An antibody Fv against the protein component of ribonuclease P

The target was the protein component of a bacterial ribonuclease P, the enzyme that trims precursor transfer RNAs. Its sequence was: MLAAQNRLSKKTDFDAVLRGRARFTSKALYMKARPNKREVSRIGIMISKKVAKSAVTRNRIRRIIREEIGERIGDTRRECDMVFVGLPGLEKLSATEIRETTAKLIKEARVLC

The binder was an antibody Fv with heavy (HC) and light (LC) chains, starting as: VH: EVQLVQSGAEVKKPGASVKVSCKASGYTFTNNYVYWVRQAPGQGLEWIGEISFKKGKTNFNEKFKSRATLTVDTSTSTAYLELSSLRSEDTAVYYCARGRRFTYWGQGTLVTVSS VL: DIQMTQSPSSLSASVGDRVTITCKASQNLYWPLAWFQQKPGKAPKGLIYSVSFLESGVPSRFSGSGSGTDFTLTISSLQPEDFATYYCQQSRTLPVTFGQGTKVEIK

Modelled complex:
């Protein structure tokens, strides 16, 4: 489970990450990152109604992604703010596929994070 | 106070091996990696490799991969670098470091390789 | 491997001088670029990470800048304790590599 200190919450922080150039994409999920001045990495997850109308479905997807990140956040090389963004089609992936895609993004992010 | 304490200086002959220890005290690190860097006399810094203290996974500078062994002992909070088939150009100060940004450094271990 | 080339290899300066050290990467870096200070007989000490962020306790006279392949460490007003060797470091790709160092000496 991803700890509270590792969660990005403010809209301005999400916007700052999303304005950056650093981007990693795998299937219907992408992640943007920027360095931070904190002692920990912070993670935001954006799953919009364009991905799934049901709040239950969106929350299920967020939970799968958050749990996978929580298992791997200690392996990052640098402190970053990271925002994971779902795209249409993400709702059609199995839980296993969502976990694998999330893990791939975190692994690729090690070049910056 | 966080400290990394390394084993003492060593004098070795060509062809021998050396094992340098690095013991952490002070508190538990959030980053699990131990880094090893060396510095030949009058020269710059050279990264040897790294080991995950928690998982034991290693990454090596290819230059050292065939001769270097990195291990950890979690029960004693100690990491080890073993370098085999020593040559005179391996004479250097060997440092361990910890923290994602190489924040904490050991005091260094001088290894002298001479006939 | 990403090679890091520093300029100059050494320089002489007086207390109060503005000192600029450059570092060129053989490949594009985003932000995994750091600067370290080392005094004789001591381990290196981090100064700057992610191009421009000061490590805790580092005086504001130190600053970092740059992007792509070209990066700069600046000391706005050199102090006696700043006479040391400075290294840039990339950690974007393994192996982690350092510049060859820049020795800052008292004039």
């Amino acid at each position: 489970m991803l700890a509270a200190q590792n969660r990005l919450s403010k809209k301005t922080d999400f916007d700052a990450v999303l304005r950056g150039r650093a981007r990693f994409t795998s299937k219907a999920l992408y992640m943007k990152a920027r360095p931070n001045k904190r002692e920990v990495s912070r993670i935001g997850i954006m799953i919009s109604k364009k991905v799934a109308k049901s709040a239950v479905t969106r929350n299920r997807i967020r939970r799968i992604i958050r749990e996978e990140i929580g298992e791997r956040i200690g392996d990052t090389r640098r402190e970053c703010d990271m925002v994971f963004v779902g795209l249409p089609g993400l709702e059609k992936l199995s839980a296993t596929e969502i976990r694998e895609t999330t893990a791939k993004l975190i692994k690729e992010a090690r070049v910056l994070c | 106070e966080v400290q990394l304490v390394q084993s003492g200086a060593e004098v070795k002959k060509p062809g021998a091996s050396v094992k340098v220890s690095c013991k952490a005290s002070g508190y538990t690190f959030t980053n699990n990696y131990v880094y090893w860097v060396r510095q030949a006399p009058g020269q710059g810094l050279e990264w040897i490799g790294e080991i995950s203290f928690k998982k034991g996974k290693t990454n090596f500078n290819e230059k050292f991969k065939s001769r270097a062994t990195l291990t950890v002992d979690t029960s004693t909070s100690t990491a080890y670098l073993e370098l085999s088939s020593l040559r005179s150009e391996d004479t250097a100060v060997y440092y361990c470091a910890r923290g994602r940004r190489f924040t904490y450094w050991g005091q260094g271990t001088l290894v002298t390789v001479s006939s | 491997d990403i090679q890091m080339t520093q300029s100059p290899s050494s320089l002489s300066a007086s207390v109060g001088d503005r000192v600029t050290i450059t570092c060129k990467a053989s490949q594009n870096l985003y932000w995994p670029l750091a600067w370290f200070q080392q005094k004789p007989g001591k381990a290196p000490k981090g100064l700057i990470y992610s191009v421009s962020f000061l490590e805790s306790g580092v005086p504001s006279r130190f600053s970092g800048s740059g992007s792509g392949t070209d990066f700069t460490l600046t000391i706005s007003s050199l102090q006696p304790e700043d006479f040391a060797t400075y290294y840039c470091q990339q950690s974007r790709t393994l192996p982690v590599t350092f510049g060859q160092g820049t020795k800052v000496e008292i004039k």

The site comprised Arg21 and Ala22, Ala33 to Glu39, Ile73 to Cys80, and Arg110 to Cys113. Numbering is sequential along each chain, and residues without an HC or LC label are the target's. All structures and changes in binding were computed, not measured. Each candidate was made from the best design so far, the working design, and only improvements were carried forward.

The first candidate, with tryptophan in place of HC Phe102 and tyrosine in place of LC Arg92, was a predicted improvement and became the working design. The tyrosine added Leu112 to an existing contact with Val111, plausibly because a ring suits this hydrophobic pair. HC Trp102 made no steady contact, although neighbouring HC Arg101 gained hydrogen bonds to the backbone of Lys37 and Arg38.

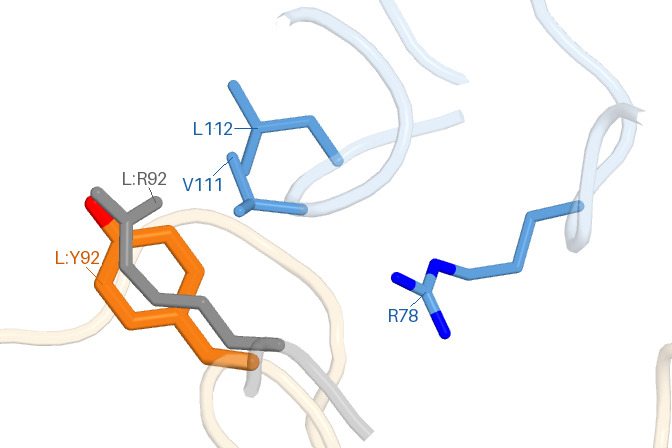
Tyrosine (orange) in place of LC Arg92 (gray), with target Arg78, Val111 and Leu112 (blue). Only one of the repeated predictions is pictured each time, with dashes for its possible hydrogen bonds; a bond that most other predictions lack is treated as absent in the text.

For arginine in place of HC Lys55, aspartate in place of HC Arg101, methionine in place of LC Trp31 and tyrosine in place of LC Pro32, the predicted outcome was a large loss of affinity. No reliable complex emerged. Possible causes were removing the tryptophan's broad packing around Pro35 and Leu112, and reversing a charge that had paired with Glu79.

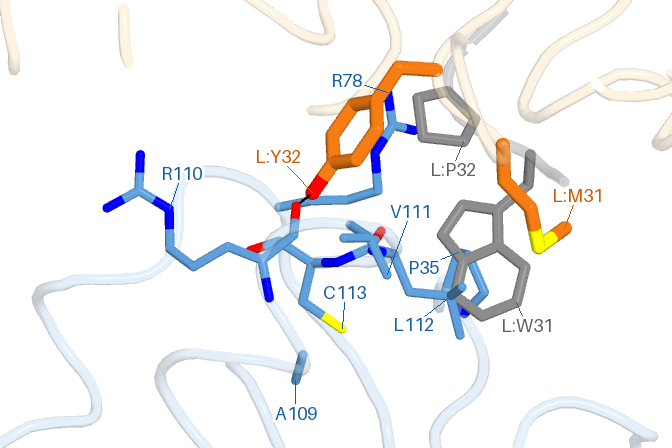
Methionine in place of LC Trp31 and tyrosine in place of LC Pro32, with Pro35, Arg78 and Leu112.

The computed effect on affinity of tyrosine in place of both HC Arg101 and LC Phe53 was detrimental. LC Tyr53 kept the same contacts. HC Tyr101 lay against Arg78 and bonded to the Glu79 backbone, perhaps a poor exchange for arginine's Glu79 salt bridge and backbone hydrogen bonds.

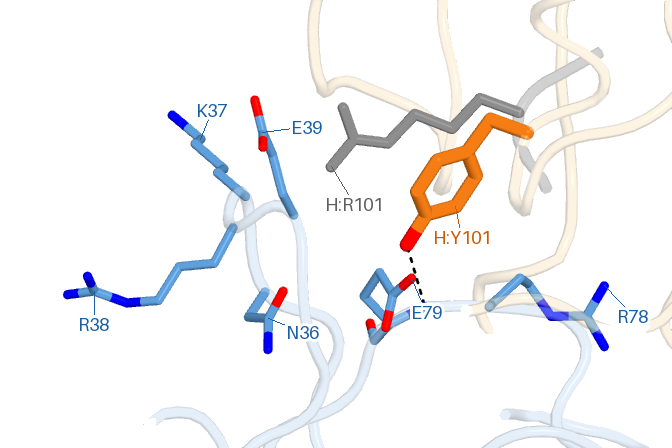
Tyrosine in place of HC Arg101, with Lys37, Arg38, Arg78 and Glu79.

Swapping in phenylalanine for HC Tyr33, tryptophan for LC Tyr30, lysine for LC Pro32 and threonine for LC Ser91 was predicted to leave about as good a binder. The new rings reached Arg77 and Arg21, respectively. This may have offset lost hydrogen bonds to Arg110 and Arg78, and the lysine's positive charge beside Arg78.

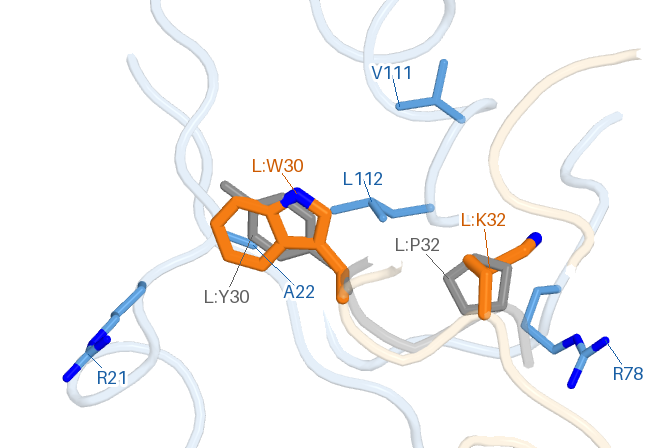
Tryptophan in place of LC Tyr30 and lysine in place of LC Pro32, with Arg21, Arg78 and Leu112.

The binder bearing aspartate in place of LC Ser91 and isoleucine in place of LC Tyr92 was expected to engage far less tightly than the working design. The original residues had bonded to Arg78 and covered Val111 and Leu112. Aspartate might seem a natural partner for Arg78, but the complex was too uncertain to interpret.

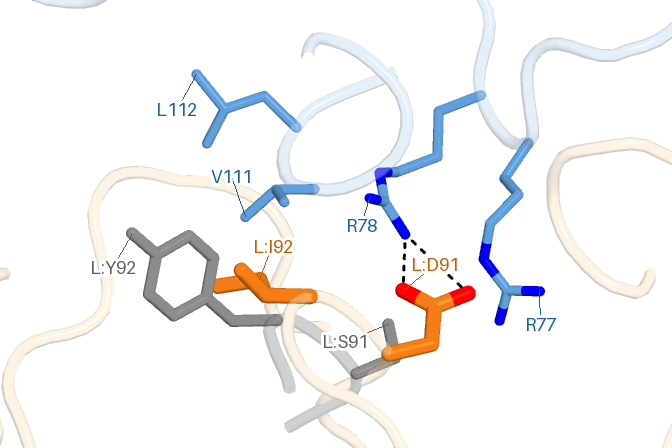
Aspartate in place of LC Ser91 and isoleucine in place of LC Tyr92, with Arg78, Val111 and Leu112.

Tyrosine in place of HC Ser52 and phenylalanine in place of LC Val96 amounted to a predicted improvement, and both were kept. Neither smaller residue had touched the target steadily. The tyrosine now packed against Asp75 and hydrogen-bonded to it, while the phenylalanine met Arg77, suggesting that the rings filled unused space.

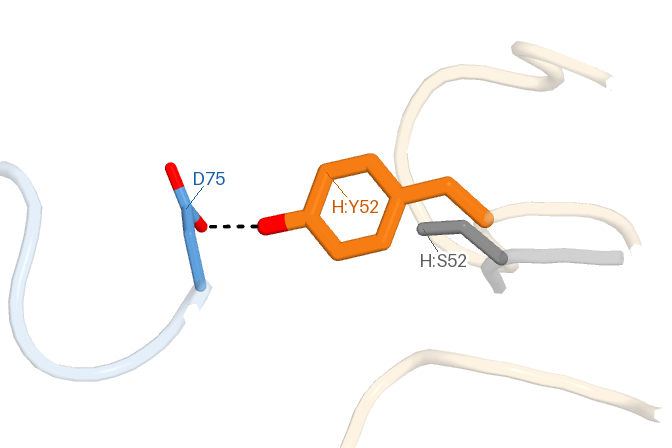
Tyrosine in place of HC Ser52, with Asp75.

With arginine in place of HC Tyr52, tyrosine in place of LC Trp31, glutamate in place of LC Phe53 and isoleucine in place of LC Tyr92, the prediction was a large loss of affinity. Salt bridges formed with Asp75 and Lys37, but LC positions 31 and 92 both lost Leu112, and the former also lost Ala22, Ala33, Arg34 and Cys80. The new charge pairs apparently could not replace that packing.

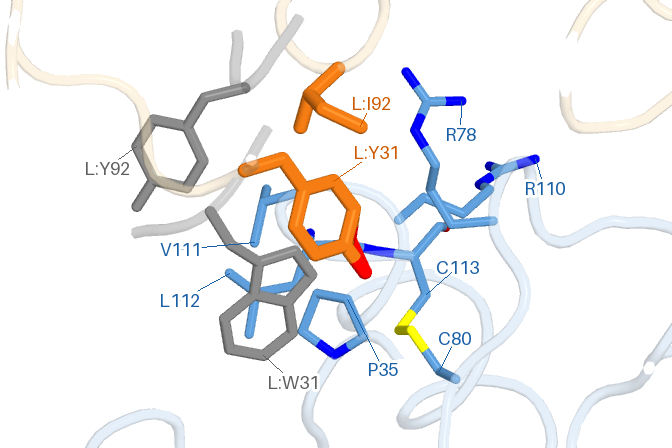
Tyrosine in place of LC Trp31 and isoleucine in place of LC Tyr92, with Pro35, Arg78, Val111 and Leu112.

The modelled effect of tyrosine in place of LC Phe53 and lysine in place of LC Ser91 was strongly detrimental. The tyrosine preserved the packing from Pro35 to Lys37. Lysine seemed the likelier cause, since it gave up serine's side-chain hydrogen bond to Arg78 and added bulk and positive charge near that basic residue.

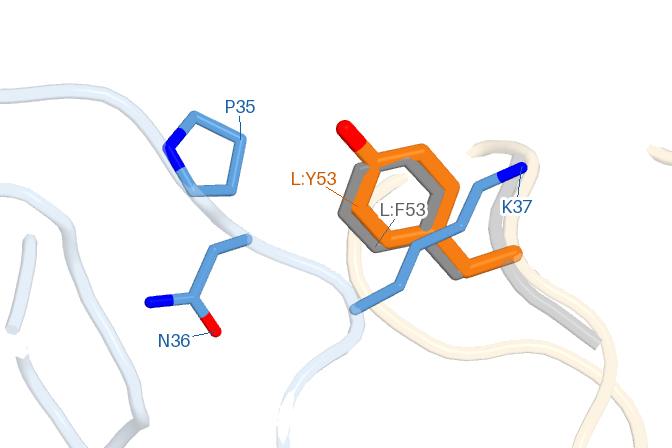
Tyrosine in place of LC Phe53, with Pro35, Asn36 and Lys37.

Putting glycine in place of HC Tyr35 and leucine in place of the framework residue LC Tyr49 was predicted to leave a much weaker binder. The first tyrosine had only grazed Arg77, and the second Asn36 and Lys37. Losing such faint contacts did not explain the result; the rings may have supported the binding loops.

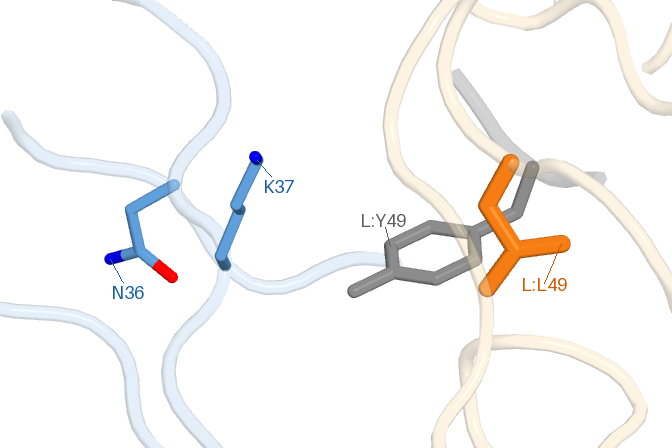
Leucine in place of LC Tyr49, with Asn36 and Lys37.

The candidate bearing aspartate in place of HC Asn31 and tyrosine in place of LC Trp31 was computed to bind less tightly than the working design. The smaller ring retained Arg34, Pro35 and Leu112 but no longer reached Ala22, Ala33 or Cys80, suggesting that this surface suited tryptophan's breadth. The aspartate lost a marginal contact with Arg77.

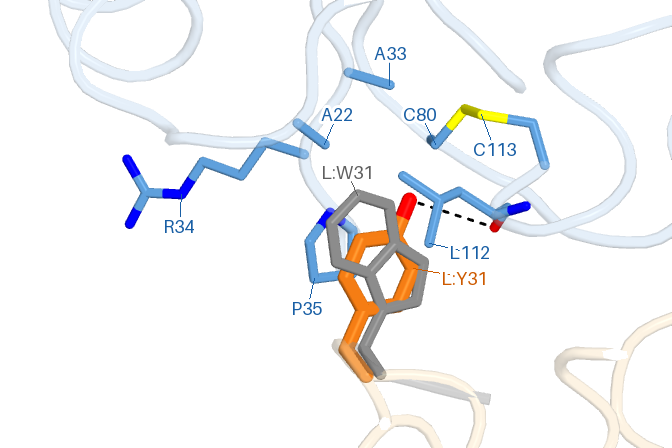
Tyrosine in place of LC Trp31, with Ala22, Ala33, Pro35, Cys80 and Leu112.

Proline in place of HC Arg100, threonine in place of LC Tyr30, aspartate in place of LC Ser50 and glycine in place of LC Tyr92 were together a large predicted setback. The binder could not be placed with confidence. The arginine had lain along Arg77 to Glu79 and both tyrosines against Leu112, so two parts of the interface were probably disturbed at once.

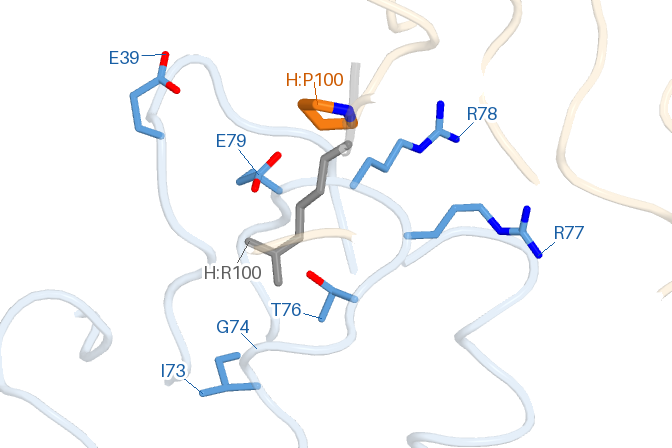
Proline in place of HC Arg100, with Gly74 and Thr76 to Glu79.

For aspartate in place of HC Asn31 and proline in place of LC Phe53, the predicted outcome was a loss of affinity. Proline held Lys37 but lost Pro35 and Asn36. Reduced packing was a plausible cause, although the aspartate, again out of contact, could also have contributed.

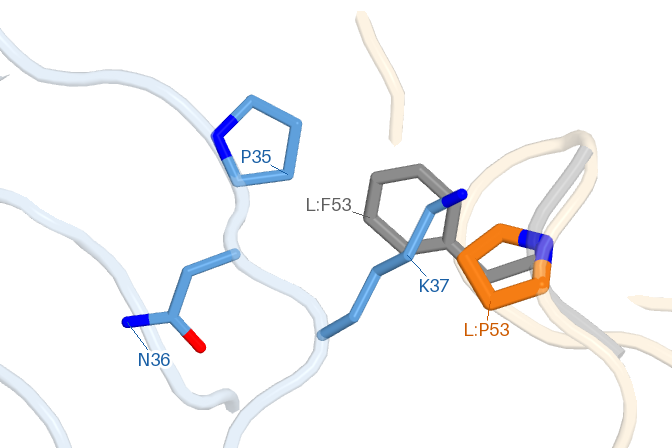
Proline in place of LC Phe53, with Pro35, Asn36 and Lys37.

The expected effect on affinity of arginine in place of HC Tyr52 and asparagine in place of HC Arg101 was negligible. The new arginine paired with Asp75 but sat near the like charge of Arg110, while the asparagine gave up salt bridges to Glu39 and Glu79. New hydrogen bonds from HC Asn32 to Gly74 and Asp75 may have compensated.

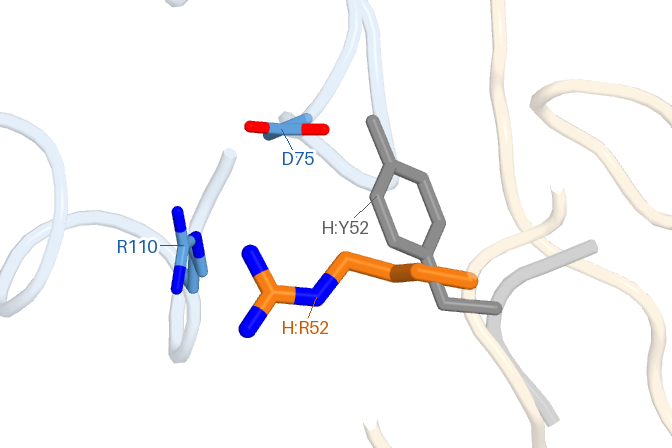
Arginine in place of HC Tyr52, with Asp75 and Arg110.

Swapping in valine for HC Arg100, tryptophan for LC Tyr30, glutamate for LC Phe53 and lysine for LC Tyr92 gave a far weaker predicted binder, with no trustworthy structure. Valine's side chain cannot reproduce arginine's hydrogen bonds to the Gly74 and Thr76 backbone, and charged residues probably suited Pro35, Val111 and Leu112 less than the rings had.

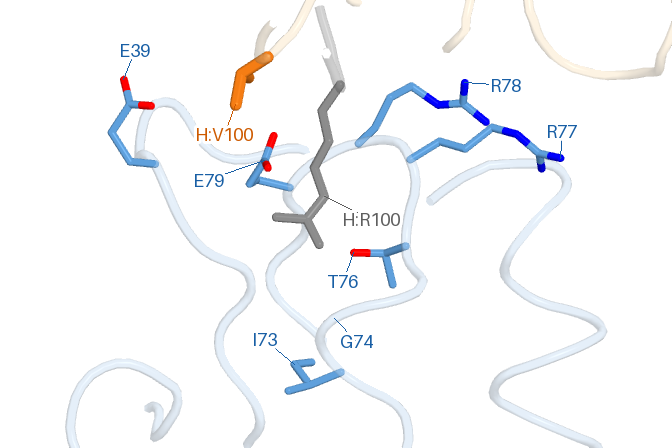
Valine in place of HC Arg100, with Gly74 and Thr76 to Glu79.

The binder bearing serine in place of HC Arg100 and glycine in place of LC Val51 was modelled to engage about as tightly as the working design. Serine merely hydrogen-bonded to Glu79, and LC position 51 remained out of contact. The contacts did not explain why losing arginine's extensive interactions cost so little.

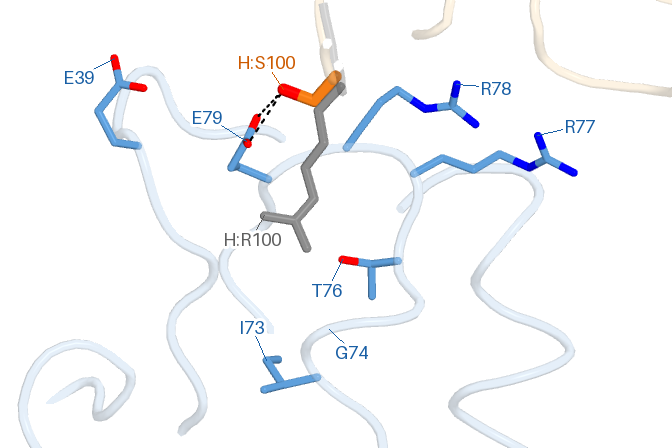
Serine in place of HC Arg100, with Gly74 and Thr76 to Glu79.

Lysine in place of both HC Arg100 and HC Arg101, isoleucine in place of LC Ser52 and glycine in place of LC Thr93 made a predicted improvement and were adopted. HC Lys100 lost the Gly74 bond but kept the packing, adding a hydrogen bond to the Thr76 side chain and a salt bridge with Glu79. HC Lys101 retained only the Glu39 salt bridge. Giving each lysine its own glutamate may have helped, though the LC mutations, which made no steady contact, could have acted indirectly.

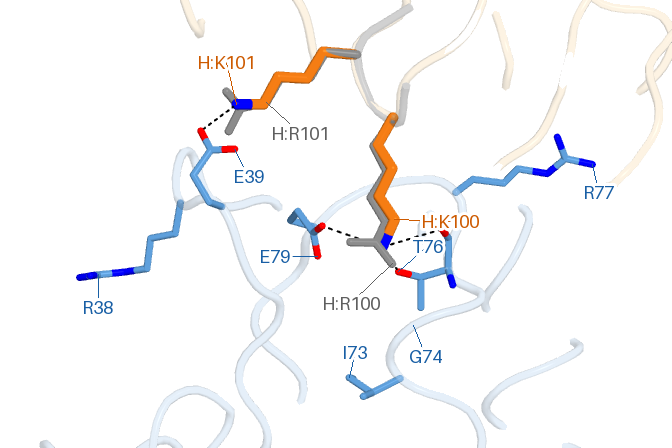
Lysine in place of HC Arg100 and HC Arg101, with Glu39, Thr76 and Glu79.

For valine in place of both LC Ser50 and LC Phe53, the predicted outcome was a loss of affinity. LC Val50 pressed more closely on Pro35 and Arg78, but LC Val53 lost Pro35 and Asn36, again suggesting that a short side chain could not cover this stretch.

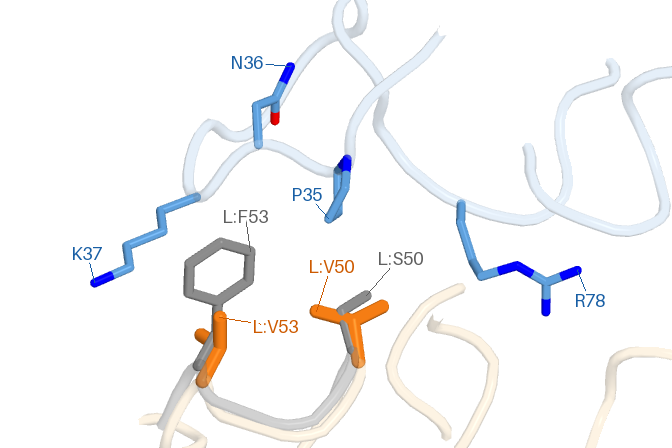
Valine in place of LC Ser50 and LC Phe53, with Pro35, Asn36, Lys37 and Arg78.

The best design therefore carried HC Tyr52, HC Lys100, HC Lys101 and HC Trp102, with LC Ile52, LC Tyr92, LC Gly93 and LC Phe96. It was predicted to bind far better than the start, through a confidently modelled interface. Its sequence was: VH: EVQLVQSGAEVKKPGASVKVSCKASGYTFTNNYVYWVRQAPGQGLEWIGEIYFKKGKTNFNEKFKSRATLTVDTSTSTAYLELSSLRSEDTAVYYCARGKKWTYWGQGTLVTVSS VL: DIQMTQSPSSLSASVGDRVTITCKASQNLYWPLAWFQQKPGKAPKGLIYSVIFLESGVPSRFSGSGSGTDFTLTISSLQPEDFATYYCQQSYGLPFTFGQGTKVEIK

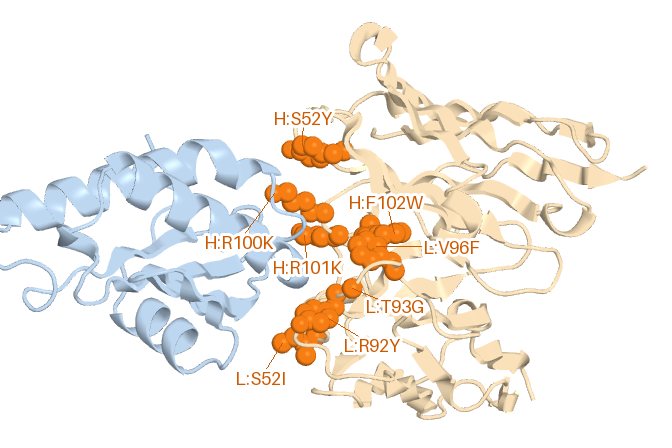
The final complex, with the target pale blue, the binder pale orange and the mutated side chains as orange spheres.

Overall, the predictions favoured broad aromatic packing: LC Trp31 across Ala22, Ala33 to Pro35, Cys80 and Leu112; LC Phe53 along Pro35 to Lys37; and LC Tyr92 on Val111 and Leu112. Along the charged stretch they favoured HC Tyr52 at Asp75, LC Phe96 at Arg77, which also paired with the unchanged HC Glu50, and a small hydroxyl side chain at LC position 91 beside Arg78. Lysines at HC positions 100 and 101, facing Glu79 and Glu39, featured in the best design, although serine and asparagine, respectively, were tolerated.

The predictions disfavoured shrinking LC Trp31, removing the rings at LC positions 53 and 92, charging LC position 91, placing proline or valine at HC position 100, and removing HC Tyr35 and LC Tyr49 together. Because every candidate combined mutations, these preferences remained inferences about individual positions.